Mutations in a minibinder against peptide deformylase

The target is bacterial peptide deformylase.

Target sequence: MALLPIVIYPDPRLEQVSEPVTDINDEIRTLVADMVETLYASDGVGLAAVQIGALKRIFVLDPTFAGGTKTDPALVFINPEIVFTEGKIKEEEGCLSLPGVFIPVERFAKSRVRATNLAGETFELEGTGLLSRAFQHELDHLDGNLTIMKIGGIRRRLALRKLRTPEEEE

Starting binder: SRAERLFREYVEMARRMSDPEFNAVLRRSVSEAEGMMSLVSRIVEESDDPEARRVARRVRNFSRM

Computed backbone of the complex, before any changes:
């Protein structure tokens, strides 16, 4: 496992569409292990593969935000899709690729994701609140969409002035 | 509100816990109160209490994705 640098806006990879995984092989297992190590080092909720430079349709979540414990394996979502949504919630969102930037975003209050795990098994997970927002946020990353794209003009420019390196954010 | 009560508990816990212990509490609980992210952002931007601001930044950082 390796700690990899997080890709920071405006790196163009963040705006590209990630490609489906067609073979869960050792390369994919290594990528996921690197994603999990990077996620835990960042103390974030979740991480998409593009945020460490890989344009694969994979995201991972810290299991403690989904009702697990810190000894549980990270949740791995390969080729995810949202299959159910309900309600609305609006909260500020941070992004590991936009350090120091927090933007109010409207999301579905409940959502259910369908994905494949590292064993190649299809599963569904439903969430509300932060978990539901995390599903939607991470899927946006896989589609090349960032929170700052939801605001424009002067508001986007002012938000981006808060952008920090990891050192400055402390 | 529930977010305000939980945040006050976080300040109390941050005083008496080591950083790893407090982070574990945050991971288990930050999703429990609607409005927490708006609250902590407001505290970071507007509060003149340095301890509250420091705790609010930690809470906000645990919600990053």
């Amino acid at each position: 496992m390796a700690l990899l640098p997080i890709v920071i806006y405006p790196d163009p990879r963040l705006e590209q569409v990630s490609e489906p995984v067609t073979d869960i092989n050792d390369e994919i297992r290594t990528l996921v292990a690197d994603m999990v190590e990077t996620l835990y080092a960042s103390d974030g909720v979740g991480l998409a593969a593009v945020q460490i430079g890989a344009l694969k349709r994979i995201f991972v979540l810290d299991p403690t935000f989904a009702g697990g414990t810190k000894t549980d394996p990270a949740l791995v979502f390969i080729n995810p899709e949202i299959v159910f949504t309900e309600g609305k919630i609006k909260e500020e969102e941070g992004c590991l690729s936009l350090p120091g930037v927090f933007i109010p975003v409207e999301r579905f209050a409940k959502s259910r994701v369908r994905a494949t795990n590292l064993a190649g098994e299809t599963f569904e997970l439903e969430g509300t609140g932060l978990l539901s927002r995390a599903f939607q946020h991470e899927l946006d990353h896989l589609d090349g969409n960032l929170t700052i794209m939801k605001i424009g003009g002067i508001r986007r420019r002012l938000a981006l002035r808060k952008l920090r390196t990891p050192e400055e954010e402390e | 509100s529930r977010a305000e009560r939980l945040f006050r508990e976080y300040v109390e816990m941050a005083r008496r816990m080591s950083d790893p212990e407090f982070n574990a509490v945050l991971r288990r609980s930050v999703s429990e109160a609607e409005g927490m992210m708006s609250l902590v952002s407001r505290i970071v931007e507007e509060s003149d209490d340095p301890e509250a601001r420091r705790v609010a930044r930690r809470v906000r950082n645990f919600s990053r994705m």

Every structure and binding outcome here comes from prediction, and none was measured.

1. S31T/R60P greatly reduced predicted engagement relative to the starting binder, the first reference. In the binder, loop residue Ser31 had made no lasting contact, while Arg60 in helix 4 had rested against target Phe102. The mutant had no reliable pose. Proline may have disrupted the helix, although neither mutation was tested alone.

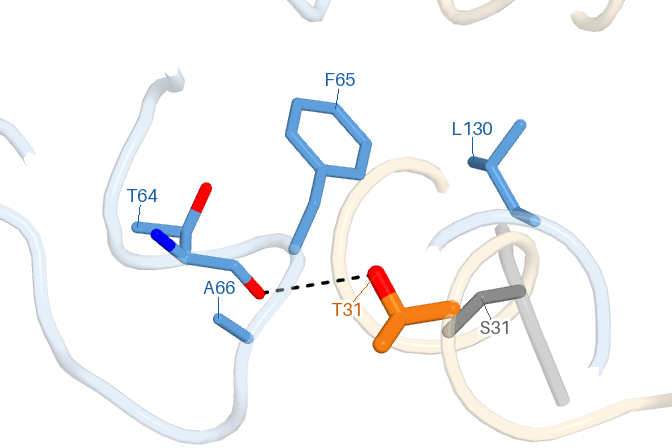
S31T near target Phe65 and Leu130, with the old side chain gray, the new one orange and target residues blue. Here and below, any dashes link polar atoms that lie close in one sampled model; the text counts only contacts that most of the models share.

2. Predicted binding after G35I/R60E/S63Y was far worse than that of the reference. The binder's loop Gly35 had hydrogen-bonded through its backbone to target Glu91, and Ser63 had grazed target Val45 and Gly94. No dependable pose emerged, so crowding at these small residues and charge reversal at position 60 both remained possible causes.

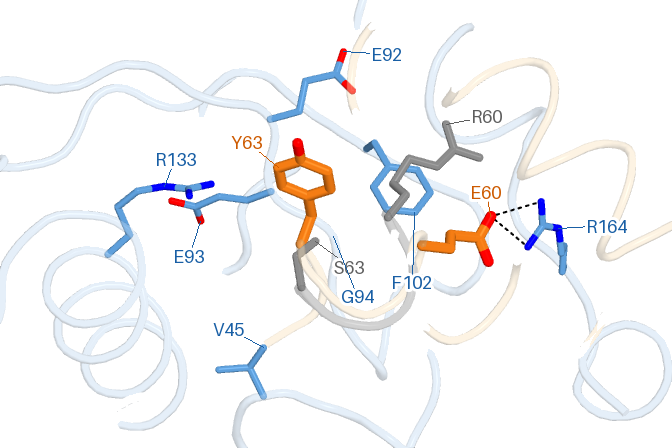
S63Y and R60E with target residues including Val45, Gly94 and Phe102.

3. With S31N/F62I, the binder was predicted to bind more tightly, and this mutant became the reference. Unlike serine, Asn31 lay against target Leu130 and hydrogen-bonded to its backbone. In helix 4, Phe62 had touched target Asp43, whereas Ile62 met target Phe65, a more natural partner for a nonpolar group. Either mutation could have helped.

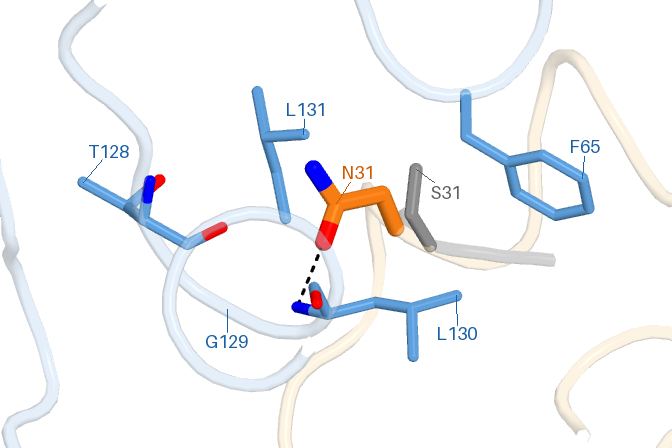
S31N with target Phe65 and Thr128 to Leu131.

4. S41H strengthened the predicted interaction and was carried forward. Serine and histidine at this helix 3 position both lay against target Glu92, while binder Ser38 and Arg57 lost contacts. The larger ring may have covered the glutamate better, but the contacts did not explain the gain.

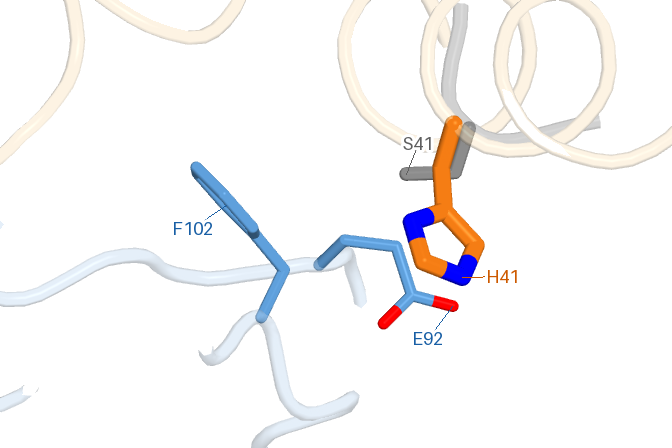
S41H with target Glu92 and Phe102.

5. The predicted effect of G35A/M65K was a large drop in engagement. The binder's terminal Met65 had nestled among target Val45, Glu93, Ala134 and His137, with backbone hydrogen bonds to target Gln51, Gly94, Leu96 and His137. The mutant could not be placed reliably. Burying a lysine charge there was probably costly, but the loss of Gly35 may also have mattered.

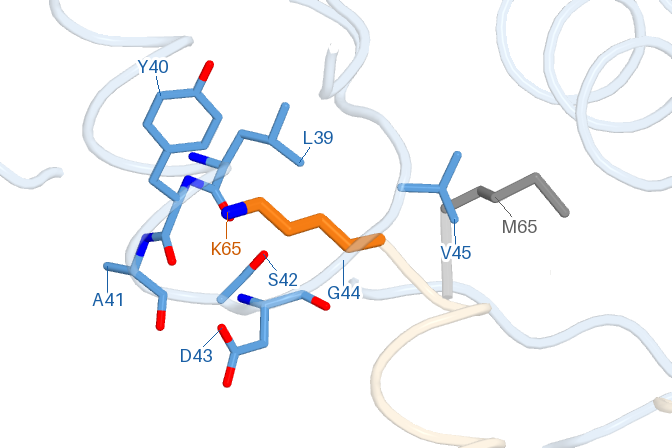
M65K laid onto the earlier design's pose, with target Leu39 to Val45.

6. Modelled binding after G35H/H41Y/R64W fell far below that of the reference. Binder Arg64, in the terminal loop, had hydrogen-bonded to the backbone of target Ser42 and Val45 and lain against target Gly94, Leu96 and Phe102. Rigid tryptophan may have fitted poorly there. Without a credible pose, its effect could not be separated from the other two mutations.

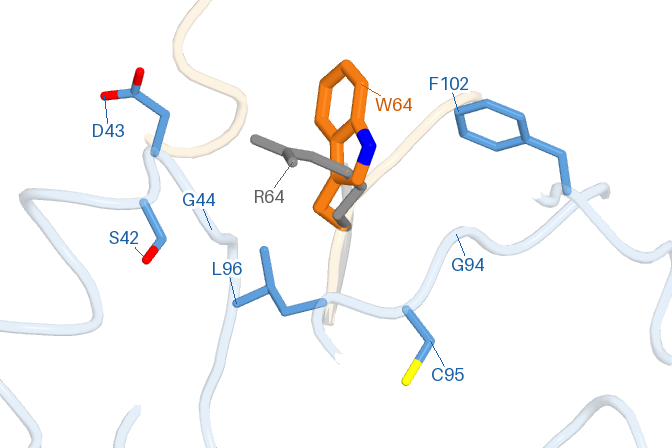
R64W with target residues including Ser42, Gly94, Leu96 and Phe102.

7. Once N23K/V30I/N61Y was introduced, the binder was expected to bind more tightly, making this the new reference. In helix 2, Lys23 turned a glancing contact with target Asp43 into a salt bridge, and position 30 moved from target Phe65 to Leu130. In helix 4, Tyr61 reached further than asparagine, lying against target Asp43 and hydrogen-bonding to target Glu170. All three were plausible contributors.

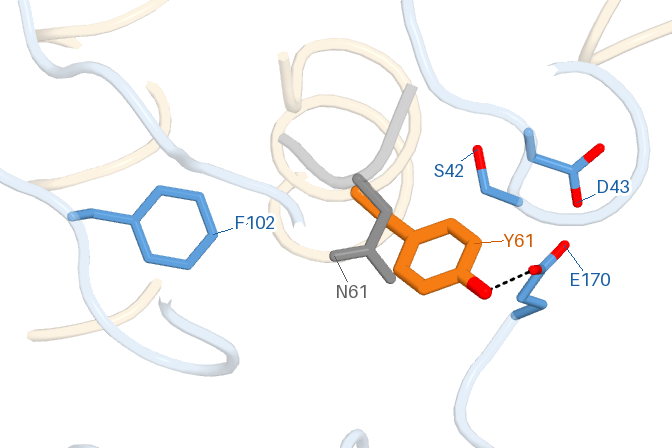
N61Y with target Ser42, Asp43, Phe102 and Glu170.

8. A24E/S29T left the predicted interaction about the same, and the reference stood. Neither helix 2 position had made a steady contact. Afterwards, binder Glu24 only brushed target Thr64 and Lys70, and Thr29 still had no partner. Gains and losses elsewhere apparently balanced.

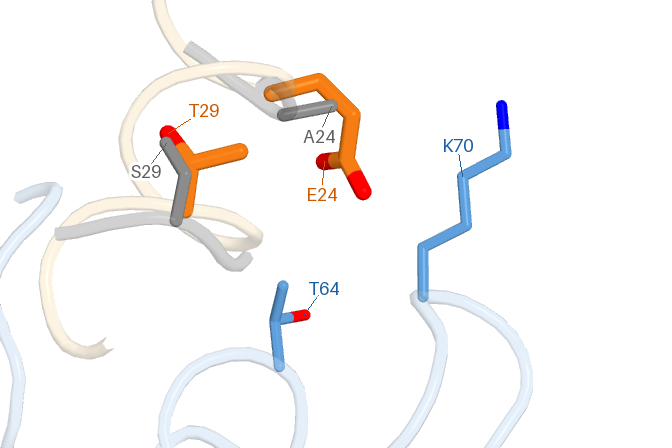
A24E and S29T with target Thr64 and Lys70.

9. Under N31A/R57N/R64I, predicted engagement dropped steeply. Binder Asn31 had hydrogen-bonded to the backbone of target Thr128 and Leu130, while Arg57 had no regular partner. No trustworthy pose was found. Alanine and isoleucine have no polar side-chain groups, so lost hydrogen bonds at positions 31 and 64 were a likely explanation.

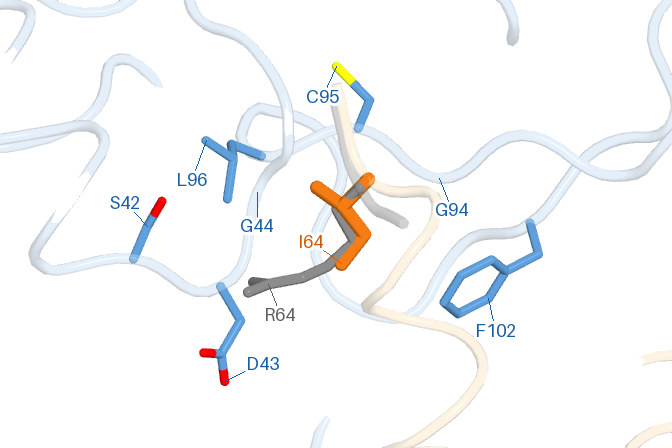
R64I with target residues including Ser42, Gly94, Leu96 and Phe102.

10. Predicted binding after N31F was worse than that of the reference. The binder's new ring lay against target Phe65 and Leu130 but could not replace the amide's hydrogen bonds. Binder Met36 and Ser38 also lost their bonds to target Glu91. This single mutation suggested that bonding to the target backbone here was worth more than hydrophobic bulk.

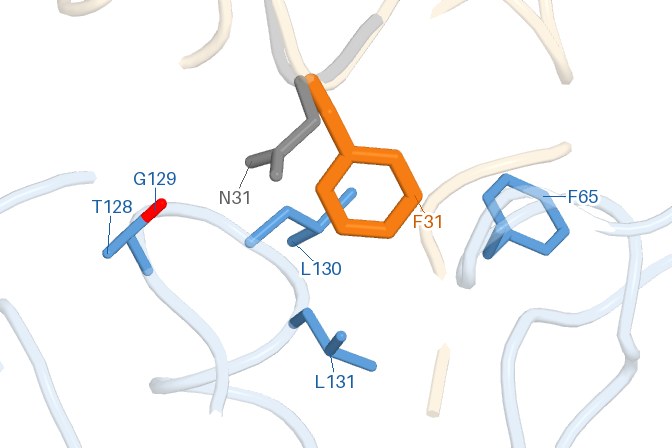
N31F with target Phe65 and Thr128 to Leu131.

11. With R27W/R58T/S63E, the binder was predicted to bind far more loosely. Binder Arg27 in helix 2 had formed salt bridges with target Asp43 and Asp62, whereas Arg58 and Ser63 had made little or no contact. The mutant's placement was uncertain. Removing two positive charges and adding a negative one probably suited this acidic surface poorly.

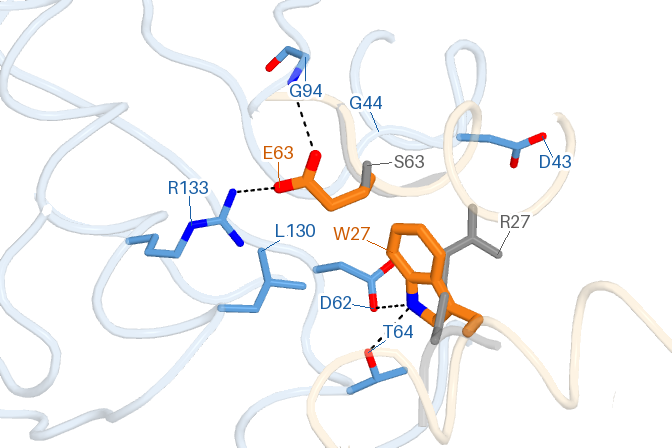
R27W and S63E with target residues including Asp43, Asp62 and Arg133.

12. A14G weakened the predicted interaction. Neither residue at this helix 1 position made steady contact with the target, yet binder Met36 lost its backbone hydrogen bond to target Glu91. Glycine tends to destabilize helices, so the effect may have passed through the binder's fold.

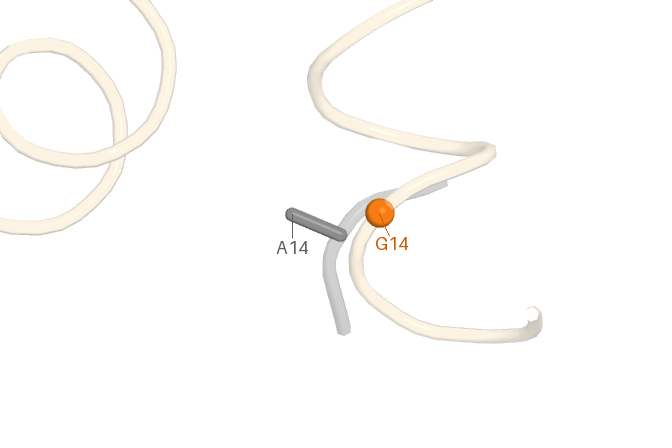
A14G, with no target residue close enough to be drawn.

13. The computed effect of R27A/M36Q/I62Q on engagement was a large reduction. Binder Ala27 touched target Thr64 and Phe65 but lacked both salt bridges of arginine. Gln36 in helix 3 lost the backbone bond to target Glu91. Gln62 gained a hydrogen bond to target Asp43, which apparently could not compensate.

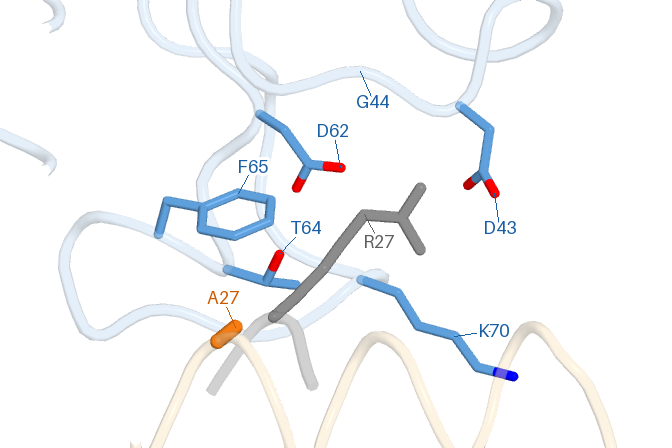
R27A with target residues including Asp43, Asp62, Thr64 and Phe65.

14. Binding after R60G/Y61P/R64K was predicted to be far worse than that of the reference, and no convincing pose remained. The original binder residues had contacted target Phe102, Glu170 and Ser42, respectively. Adjacent glycine and proline could have unravelled the end of helix 4, so this mutant did not show whether lysine could replace Arg64.

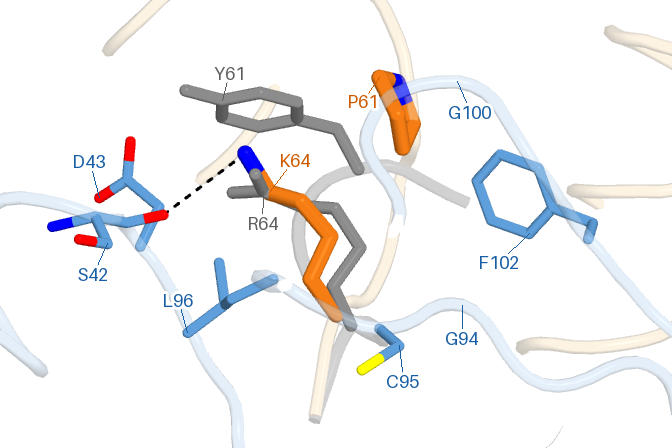
R64K and Y61P with target residues including Ser42, Asp43, Leu96 and Phe102.

15. With R27L/R64Q in place, the binder was expected to bind much more loosely. Binder Leu27 lay against target Val45 and Thr64 without salt bridges, and Lys23 switched from target Asp43 to Asp62. Gln64 kept the backbone bond to target Val45 but lost target Ser42 and Phe102. Nonpolar packing and a neutral amide seemed poor substitutes for the two arginines.

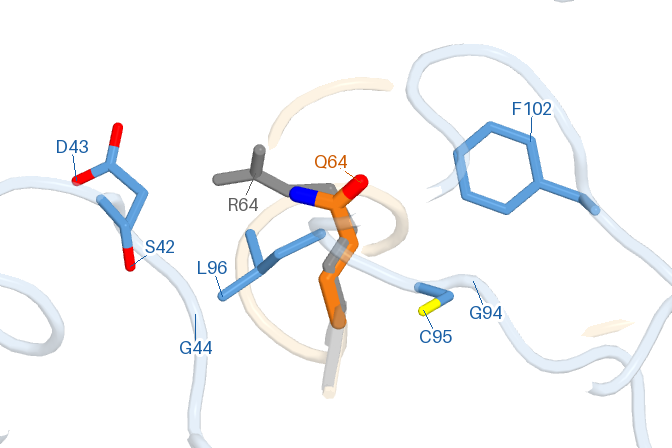
R64Q with target residues including Ser42, Gly94, Leu96 and Phe102.

16. L6R/A24E/A33S strengthened the predicted interaction and gave a new reference. Binder positions 6, in helix 1, and 33, in a loop, had no steady contact before or after, and Glu24 again only skimmed target Thr64 and Lys70. These contacts did not account for the gain, and A24E had brought no clear benefit alongside S29T in mutant 8.

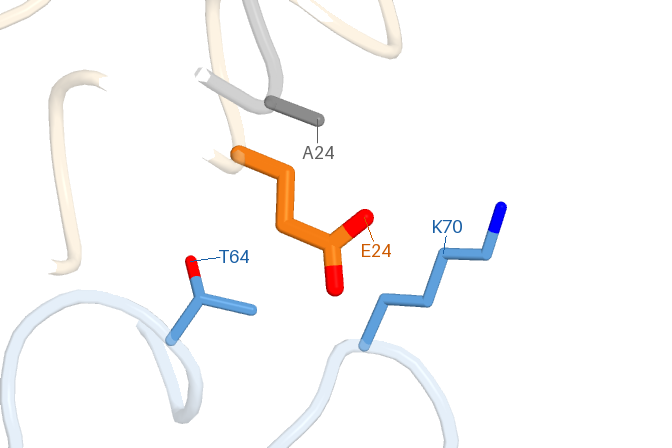
A24E with target Thr64 and Lys70.

17. R64S sharply reduced predicted engagement. Binder Ser64 retained the backbone bond to target Val45 and the packing against target Gly94 and Leu96. It lost arginine's hydrogen bond to target Ser42 and a salt bridge to target Glu169 present in this reference. As the only isolated mutation at position 64, it gave the clearest evidence that the long, charged side chain mattered.

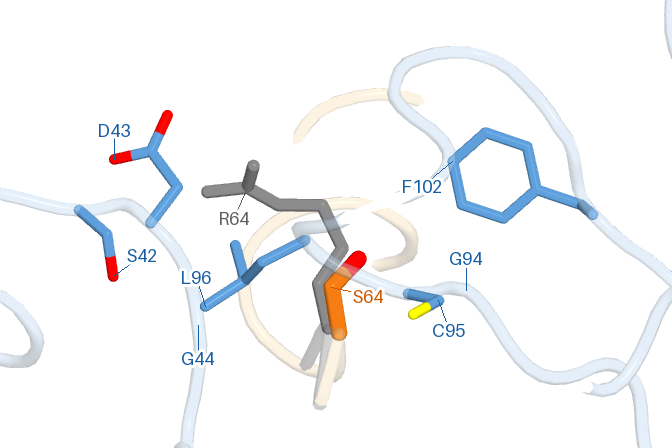
R64S with target residues including Ser42, Gly94, Leu96 and Phe102.

The best design was mutant 16, predicted to bind far better than the start, with a confidently modelled interface. It carried L6R/N23K/A24E/V30I/S31N/A33S/S41H/N61Y/F62I.

Final binder: SRAERRFREYVEMARRMSDPEFKEVLRRSINESEGMMSLVHRIVEESDDPEARRVARRVRYISRM

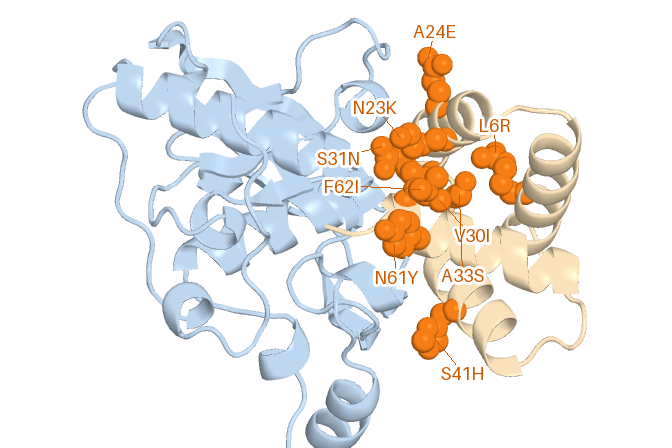
The whole final complex, with the target pale blue, the binder pale orange and side chains that differ from the start as orange spheres.

The predictions favored a binder whose tail lay along target Val45, Gly94 and Leu96, with Arg64 reaching target Ser42 and Glu169, and nonpolar Met65 against target Leu130, Ala134 and His137. They also favored positive charge facing target Asp43 and Asp62, supplied by binder Lys23, Arg27 and Arg58. Binder position 31 did best with an amide able to bond to the target backbone, beside hydrophobic Ile30 on target Phe65 and Leu130. The backbone of binder residues 35 to 38 held target Glu91, while His41 covered target Glu92. Binder Glu45 paired with target Lys162, Arg60 lay on target Phe102, and Tyr61 lay on target Glu169 and Glu170.

Single mutations argued against serine at binder position 64, phenylalanine at 31 and glycine at 14. The predictions also disfavored replacing binder Arg27, Gly35, Arg60 or Met65 and placing proline in helix 4, although those changes were only tested in combination.